Minibinder edits against a Spiroplasma sugar-phosphate isomerase

The binder covered a largely hydrophobic helical patch, bordered by loops and lysines, on an RpiB/LacA/LacB family sugar-phosphate isomerase from an unclassified Spiroplasma. Every structure and effect on binding reported here came from computation rather than experiment.

Target sequence: MKIAIGALNVSKEYYEELVKFIEKELKLTVSSKFVDENIVKVNKKINSLLENKFVDLAVMIEPFGIASFMIGSKNKNVICAPACDELTAKMTKRHNNSNLLIIASAITGLEMAKQISKNFLTTPYDGGRHQVRVDMLKSLLEGE

Starting 65-residue binder: GLSEIIKKFSLKELRDIILYLQEVQKENGFDPLLTEEELEAVKKSDDIKKIQPLFKVVVARLFRQ

Folding the sequences together gives this model.
């Protein structure tokens, strides 16, 4: 399984902690890592890797999530996971085979992001990933 | 809400996102998200208060609410 992780520069420290967790605790190899100041550029790179099947799953980290969701939702073969904030959660239709997880670093605490990432990256495609994400989103929205 | 989140973006970020999504729609043969006049305003305005409402229009049309 090949994984890409991208982040906006302002979320770099959060990104670094999450990559460390994925590689050290989950024992997964992150094959592609991008940090950029331009939200369009980093999302184009991540979306291209997914579109061309160079990676199986991707995680995108930025403060609010909505920009990455807008960009990803209109790219071929990019299927966004339900987002962790109320706005993007209302816009997201459920997908059993999501391949892009978007984490809003200004809204979602790092420990919750670790749990969401673990569930996204380690759960089989055919139902478990999609179901657990819905439950986590409801919990996050109620906690807000 | 959406209005509060949009205020957190820079002018450059709003412009870059809008222009990219408009191009994606054209490349895929879909209807444009903005009219030509609206798109020119996005390209040329230095006033973020003129672009923020257009970003909201883009969101609404992108997801068809």
């Amino acid at each position: 399984m090949k994984i890409a992780i991208g982040a906006l520069n302002v979320s770099k420290e959060y990104y670094e902690e999450l990559v460390k967790f994925i590689e050290k605790e989950l024992k997964l190899t992150v094959s592609s890592k991008f940090v950029d100041e331009n939200i369009v550029k980093v999302n184009k790179k991540i979306n291209s890797l997914l579109e061309n099947k160079f990676v199986d799953l991707a995680v995108m980290i930025e403060p609010f999530g909505i920009a990455s969701f807008m960009i990803g939702s209109k790219n071929k073969n990019v299927i966004c996971a339900p987002a962790c904030d109320e706005l993007t959660a209302k816009m997201t239709k459920r997908h059993n085979n999501s391949n892009l997880l978007i984490i809003a670093s200004a809204i979602t605490g790092l420990e919750m992001a670790k749990q969401i990432s673990k569930n996204f990256l380690t759960t089989p495609y055919d139902g478990g990933r999609h179901q657990v994400r819905v439950d986590m989103l409801k919990s996050l929205l109620e906690g807000e | 809400g959406l209005s509060e989140i949009i205020k957190k973006f820079s002018l450059k970020e709003l412009r870059d996102i809008i222009l990219y999504l408009q191009e994606v729609q054209k490349e895929n043969g879909f209807d444009p998200l903005l009219t030509e006049e609206e798109l020119e305003a996005v390209k040329k305005s230095d006033d973020i208060k003129k672009i923020q409402p257009l970003f909201k229009v883009v969101v609404a049309r992108l997801f068809r609410q």

At the start, the binder's first helix lay against target F64, its second reached target I39, V40, K44 and I71, and its fourth rested on target M70 and neighbouring residues. Each variant was made from, and compared with, the best design up to that point, called the parent sequence.

The first variant combined K8F in the first helix with F55I and V58R in the fourth. Binder K8 had rested on target F64 and binder F55 on target M70, which V58 only grazed. The change was predicted to hurt binding severely. No reliable pose emerged. Putting a charge near the hydrophobic M70 may have been costly, but the edits could not be separated.

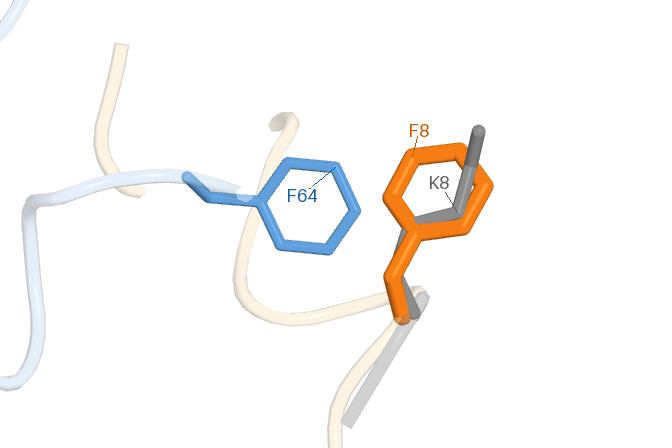
K8F beside target F64, laid onto the parent's pose, with the old side chain gray, the new one orange and target residues blue. These views use one predicted model apiece and draw its polar contacts as dashes; the description keeps to bonds found in a majority of the models.

Next came V24L and N28R in the second helix, with L62F in the fourth. Binder V24 and N28 had scarcely reached target K74, while L62 touched M70 and K74 and made a backbone hydrogen bond to K74. Predicted binding rose sharply, and this variant became the parent sequence. L24 now met target I71 and K74, and F62 lay against target F69, M70 and K74. R28 formed a salt bridge with target E51, hydrogen-bonded to the K74 backbone and leaned on K76. Binder L21, Q25 and F30 also gained contacts, although F55 left target M70. The longer side chains probably filled space around K74 together.

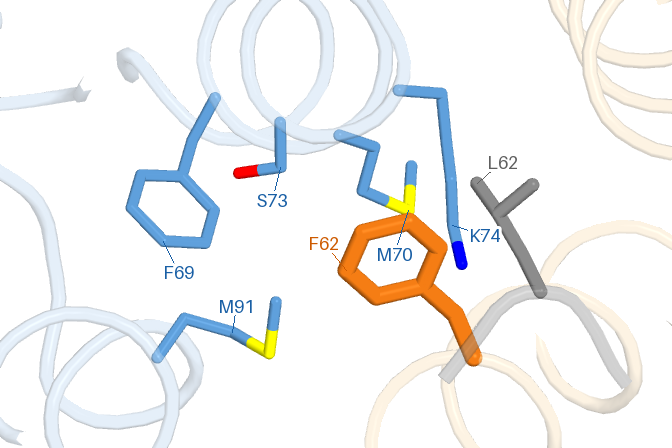
L62F with target F69, M70, S73, K74 and M91.

Y20E was then tested alone. This second-helix tyrosine had lain across target V40, K44 and I71. Computationally, the variant bound much less favorably than the parent sequence. It had no dependable pose, suggesting that in this background glutamate could not make up for the ring's cover of the hydrophobic V40 and I71.

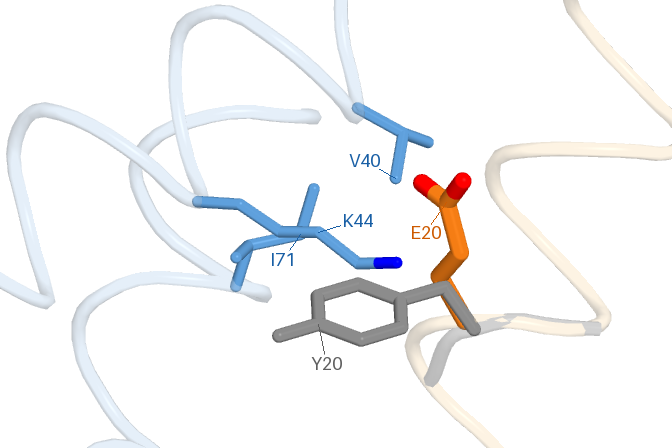
Y20E, laid onto the parent's pose, with target V40, K44 and I71.

K8E and K56E reversed charges in the first and fourth helices. Binder K8 had touched target F64, and K56 had been at the fringe of target E144. The variant's modelled engagement with the target faded drastically. The model could not place it with confidence. Repulsion between E56 and target E144, or loss of the long lysine chain against F64, could have contributed.

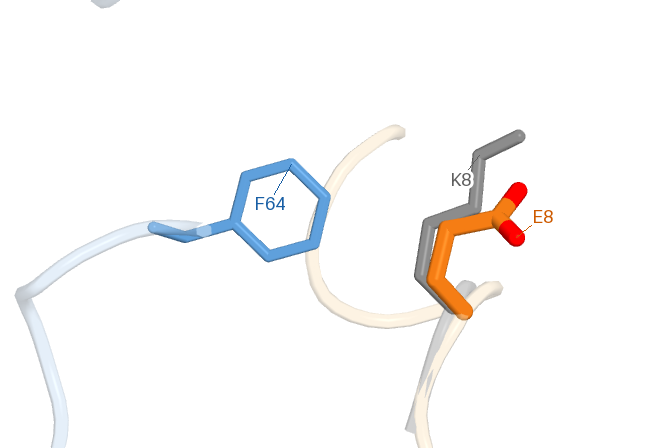
K8E near target F64, laid onto the parent's pose.

The binder was changed by I17E, Y20F and F30K. In the second helix, I17 had contacted target I39 and A67, and Y20 target V40, K44 and I71; F30, in a loop, had touched target K74. What followed for predicted binding was a major impairment. No convincing pose was found. Glutamate facing nonpolar residues and lysine facing lysine both looked unfavorable, so the mild Y20F edit could not be judged separately.

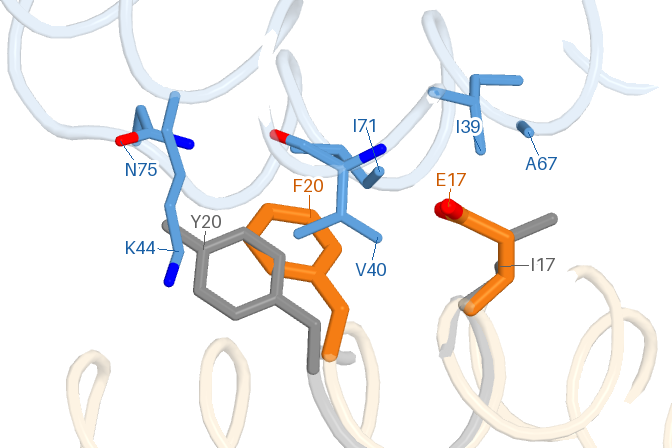
Y20F and I17E, laid onto the parent's pose, with target I39, V40, K44, A67, I71 and N75.

Another variant carried E13R, Y20L and F62L. Binder E13, in the second helix, had brushed target E37, Y20 had covered target V40, K44 and I71, and F62 had met target F69, M70 and K74. The change hurt computed binding badly. The binder adopted a different pose, with L20 on target M70, L62 on target F69 and P82, and R13 without a stable partner. Removing both rings may have loosened the original fit.

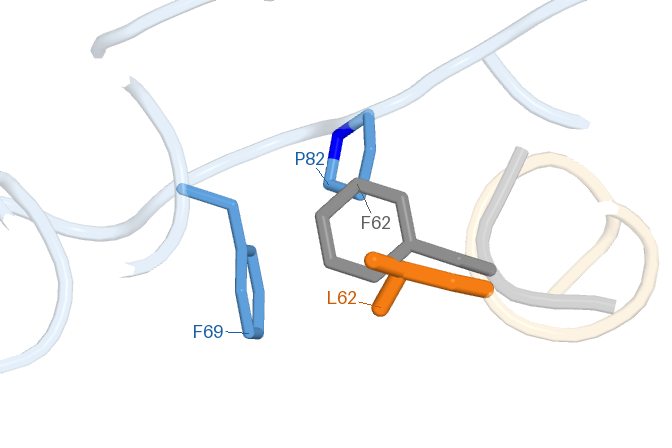
F62L with target F69 and P82, the old binder laid onto the new pose.

G1L and S3N altered the binder's N-terminus and were accompanied by F30Y. G1 had skimmed target L140, G143 and E144, S3 had made a backbone hydrogen bond to E144, and F30 had touched target K74. Predicted binding dropped. Y30 still met K74, but neither L1 nor N3 held a lasting contact, so the small original residues may have suited the approach to the target's C-terminus better.

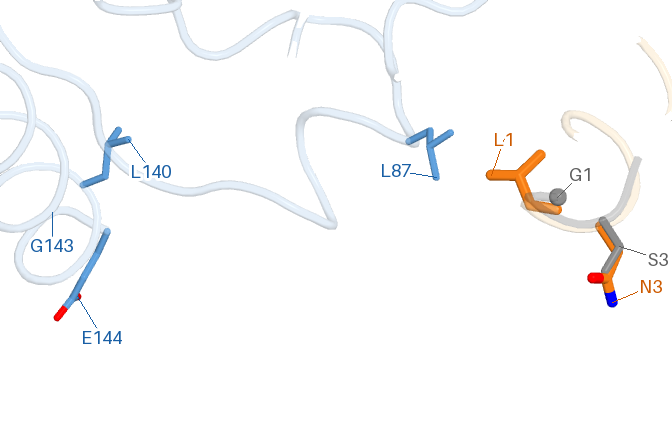
G1L and S3N with target L87, L140, G143 and E144.

Y20L was tried by itself, replacing the binder ring that lay over target V40, K44 and I71. Computationally, this binder compared very unfavorably with the parent sequence. Its placement was uncertain. Hydrophobicity alone was evidently insufficient here, perhaps because branched leucine could neither span the patch nor offer K44 a polar partner.

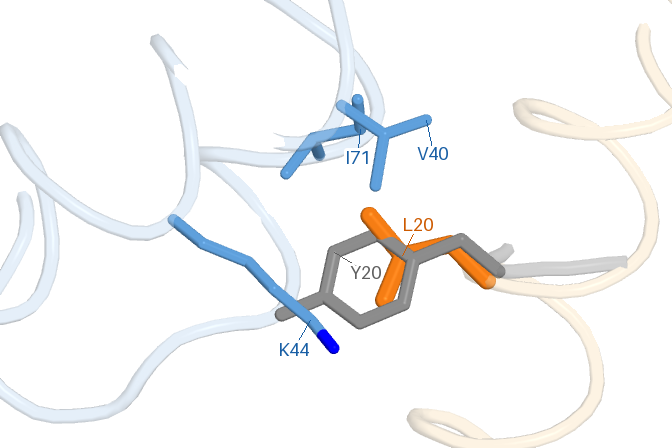
Y20L with target V40, K44 and I71.

D16E and Q25S, in the second helix, were combined with F30L. Binder D16 had grazed target N38 and V40, Q25 had touched and hydrogen-bonded to target K74, and F30 had rested against that lysine. Modelled engagement remained about steady, and the parent sequence was retained. E16 hydrogen-bonded to N38 and S25 to K74, while L30 hardly reached K74. Binder R28 lost its salt bridge to target E51 but gained a hydrogen bond to the S73 backbone. Gains and losses seemed to cancel.

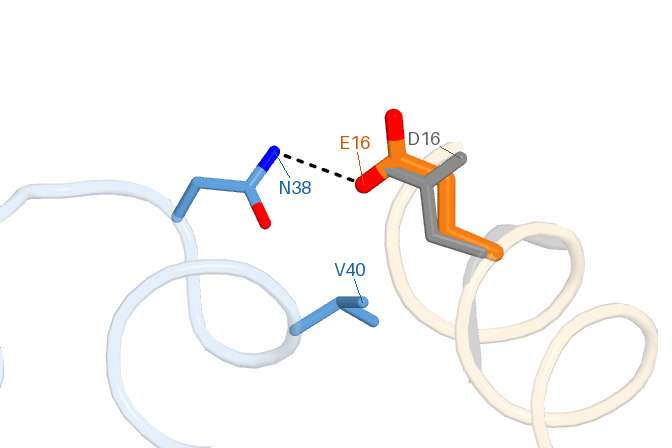
D16E with target N38 and V40.

The second helix then received D16N, L21I and L24M. Binder D16 had been marginal to target N38 and V40, whereas L21 had contacted target M70 and I71, and L24 target I71 and K74. The predicted result was a severe impairment. No trustworthy pose remained. Both leucine replacements were still hydrophobic, which hinted that shape mattered around I71, though D16N could also have contributed.

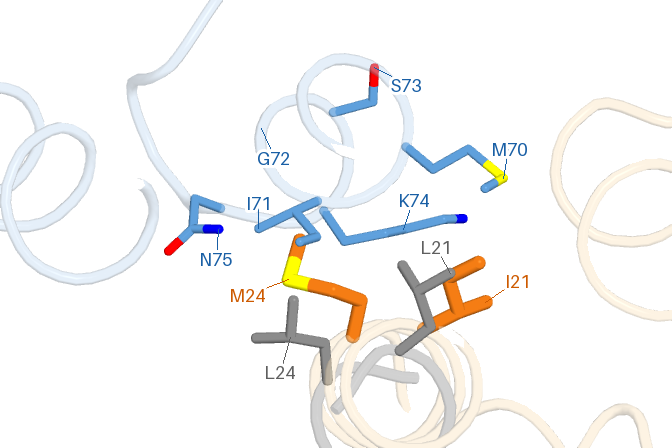
L24M and L21I, laid onto the parent's pose, with target M70, I71, G72, S73, K74 and N75.

R28S shortened the binder arginine that had paired with target E51, hydrogen-bonded to the K74 backbone and leaned on K76. The change was predicted to hurt binding greatly. S28 made only glancing contact with K74. Binder F30 also lost target K74, and binder F62 lost target F69 while gaining S73. Serine was presumably too short to replace arginine's reach into this loop.

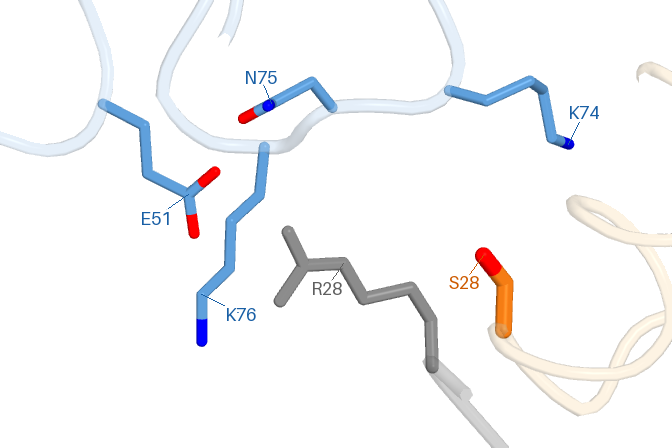
R28S with target E51, K74, N75 and K76.

I5V, E13D and V59F came together. In the first helix, binder I5 had touched target F64 and L140; E13 had brushed target E37; and in the fourth helix V59 had met target I66 and M70. Computed binding dropped steeply. V5 contacted F64 and I66, D13 grazed target I39, and F59 kept the valine's partners. The contacts did not explain so large a loss, although crowding by the new ring was possible.

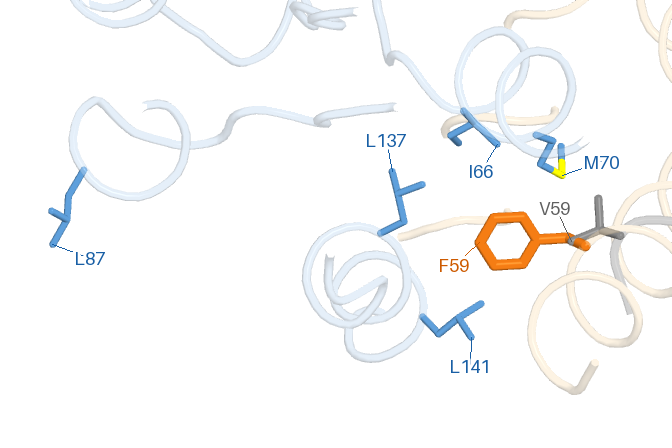
V59F with target I66, M70, L87, L137 and L141.

K56N replaced the fourth-helix lysine that had only approached target E144. Computationally, the variant bound comparably to the parent sequence, which stayed in place. N56 had no persistent target contact, and binder F63 lost target M70. The positive charge at this peripheral position appeared dispensable.

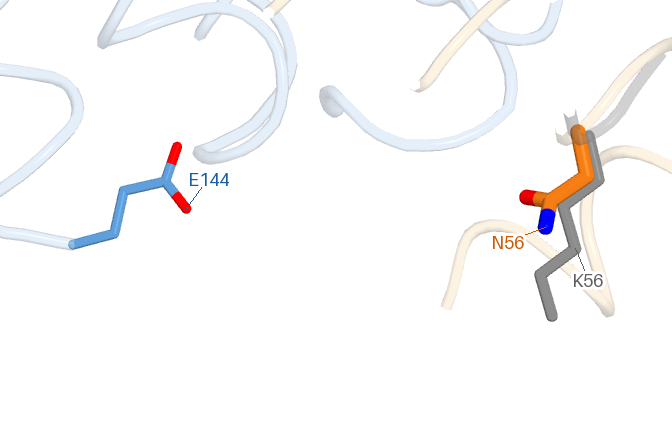
K56N with target E144.

L2I was paired with F9K. Binder L2, in the first helix, had touched target E144 and made a backbone hydrogen bond to it, while loop residue F9 lightly met target I66. The variant's predicted engagement faded markedly. No pose could be assigned with confidence. The light contact of F9 hardly explained this, though its ring might also have supported the binder's own fold.

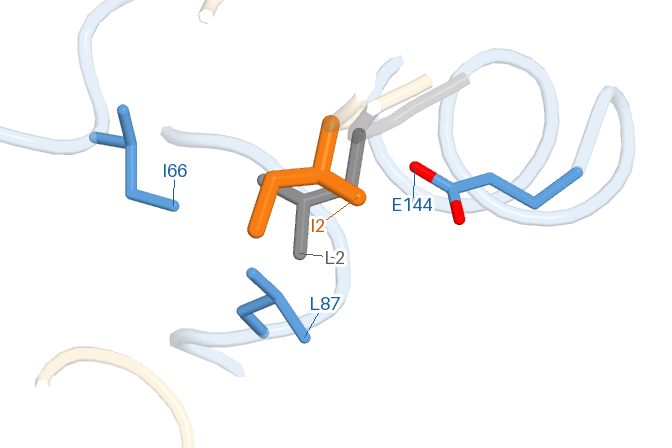
L2I, laid onto the parent's pose, with target I66, L87 and E144.

The binder was changed by I5M and R28V. I5 had rested on target F64 and L140, and R28 had engaged target E51, K74 and K76. What followed in the computation was a large impairment of binding. The pose was unresolved. Valine, like serine, lacked arginine's length and hydrogen-bonding tip, which may have been enough to cause the loss; the effect of I5M remained unknown.

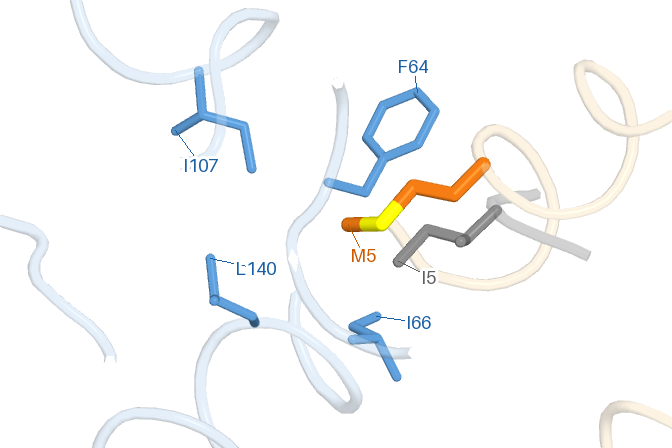
I5M with target F64, I66, I107 and L140.

Q25D put an acid in the second helix, where glutamine had touched and hydrogen-bonded to target K74. The change helped predicted binding and was carried into the parent sequence. D25 stayed against K74 and formed a salt bridge with it. Binder L21, F55 and F62 gained target K74, M70 and S73, respectively, while F63 lost M70. A charged partner probably suited the lysine better than a neutral one.

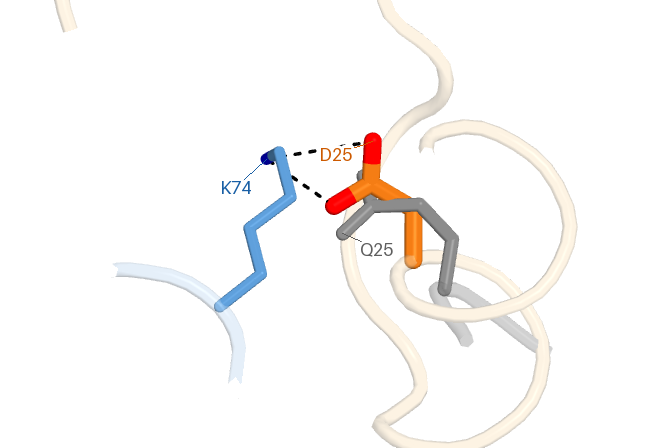
Q25D with target K74.

E4A and Y20E were made on this parent sequence. Binder E4, in the first helix, had no regular target contact, and Y20 had covered target V40, K44 and I71. Predicted binding rose, and both edits were kept. A4 stayed clear of the target, while E20 retained the tyrosine's partners and added a salt bridge to K44. Y20E alone had fared very poorly earlier, so its effect apparently depended on context. D25 may have steadied the helix against the target, or E4A may have helped by favoring helix or removing negative charge; these possibilities were not separated.

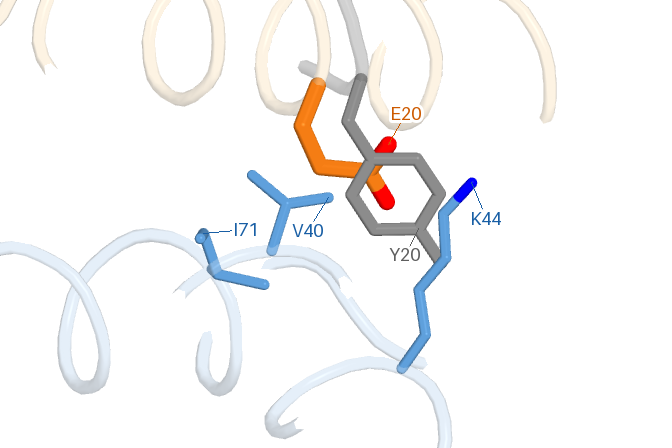
Y20E with target V40, K44 and I71.

E20M replaced the binder glutamate that touched target V40 and I71 and paired with K44. Computationally, the variant bound unfavorably compared with the parent sequence. M20 kept V40 and I71 but lost K44, suggesting that the salt bridge mattered in this background.

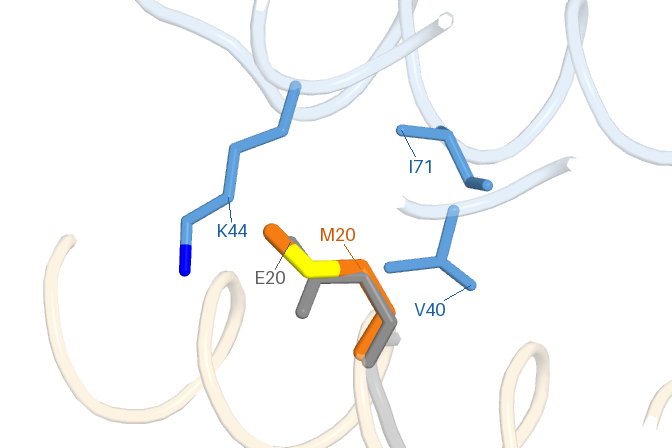
E20M with target V40, K44 and I71.

The best design overall carried E4A, Y20E, V24L, Q25D, N28R and L62F. It had a confidently modelled interface and was predicted to bind far better than the starting binder.

Final sequence: GLSAIIKKFSLKELRDIILELQELDKERGFDPLLTEEELEAVKKSDDIKKIQPLFKVVVARFFRQ

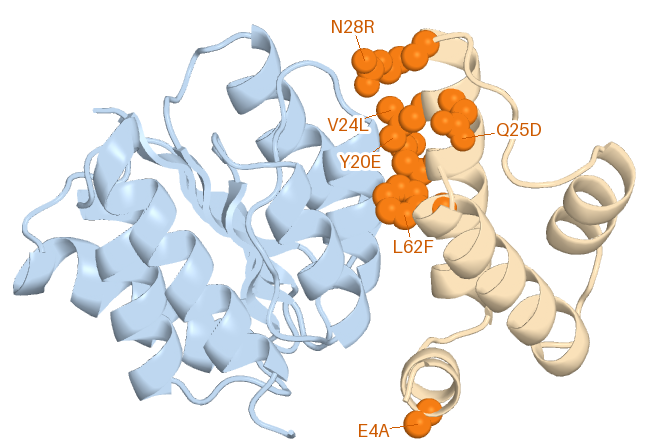
The final complex, with the target pale blue, the binder pale orange and side chains that differ from the start as orange spheres.

The predictions favored a hydrophobic centre with charged partners at its edges. Binder I17 covered target I39 and A67, L21 and L24 met target I71, F55 and V59 met target M70, and F62 and F63 lay against target F69. Binder I5 and K8 flanked target F64. Target K74 was the focus of the interface, with binder leucines and F62 against it, an acid at binder position 25 for its charge, and a long arginine at 28 for its backbone. At position 20, glutamate facing target K44 was favored once D25 and A4 were present; before that, tyrosine did better.

The predictions argued against shortening binder R28 and against purely aliphatic side chains at position 20. Less certainly, since the edits came in groups, they disfavored new charges facing the hydrophobic centre, reshaping L21 and L24, enlarging V59 and altering the N-terminal residues.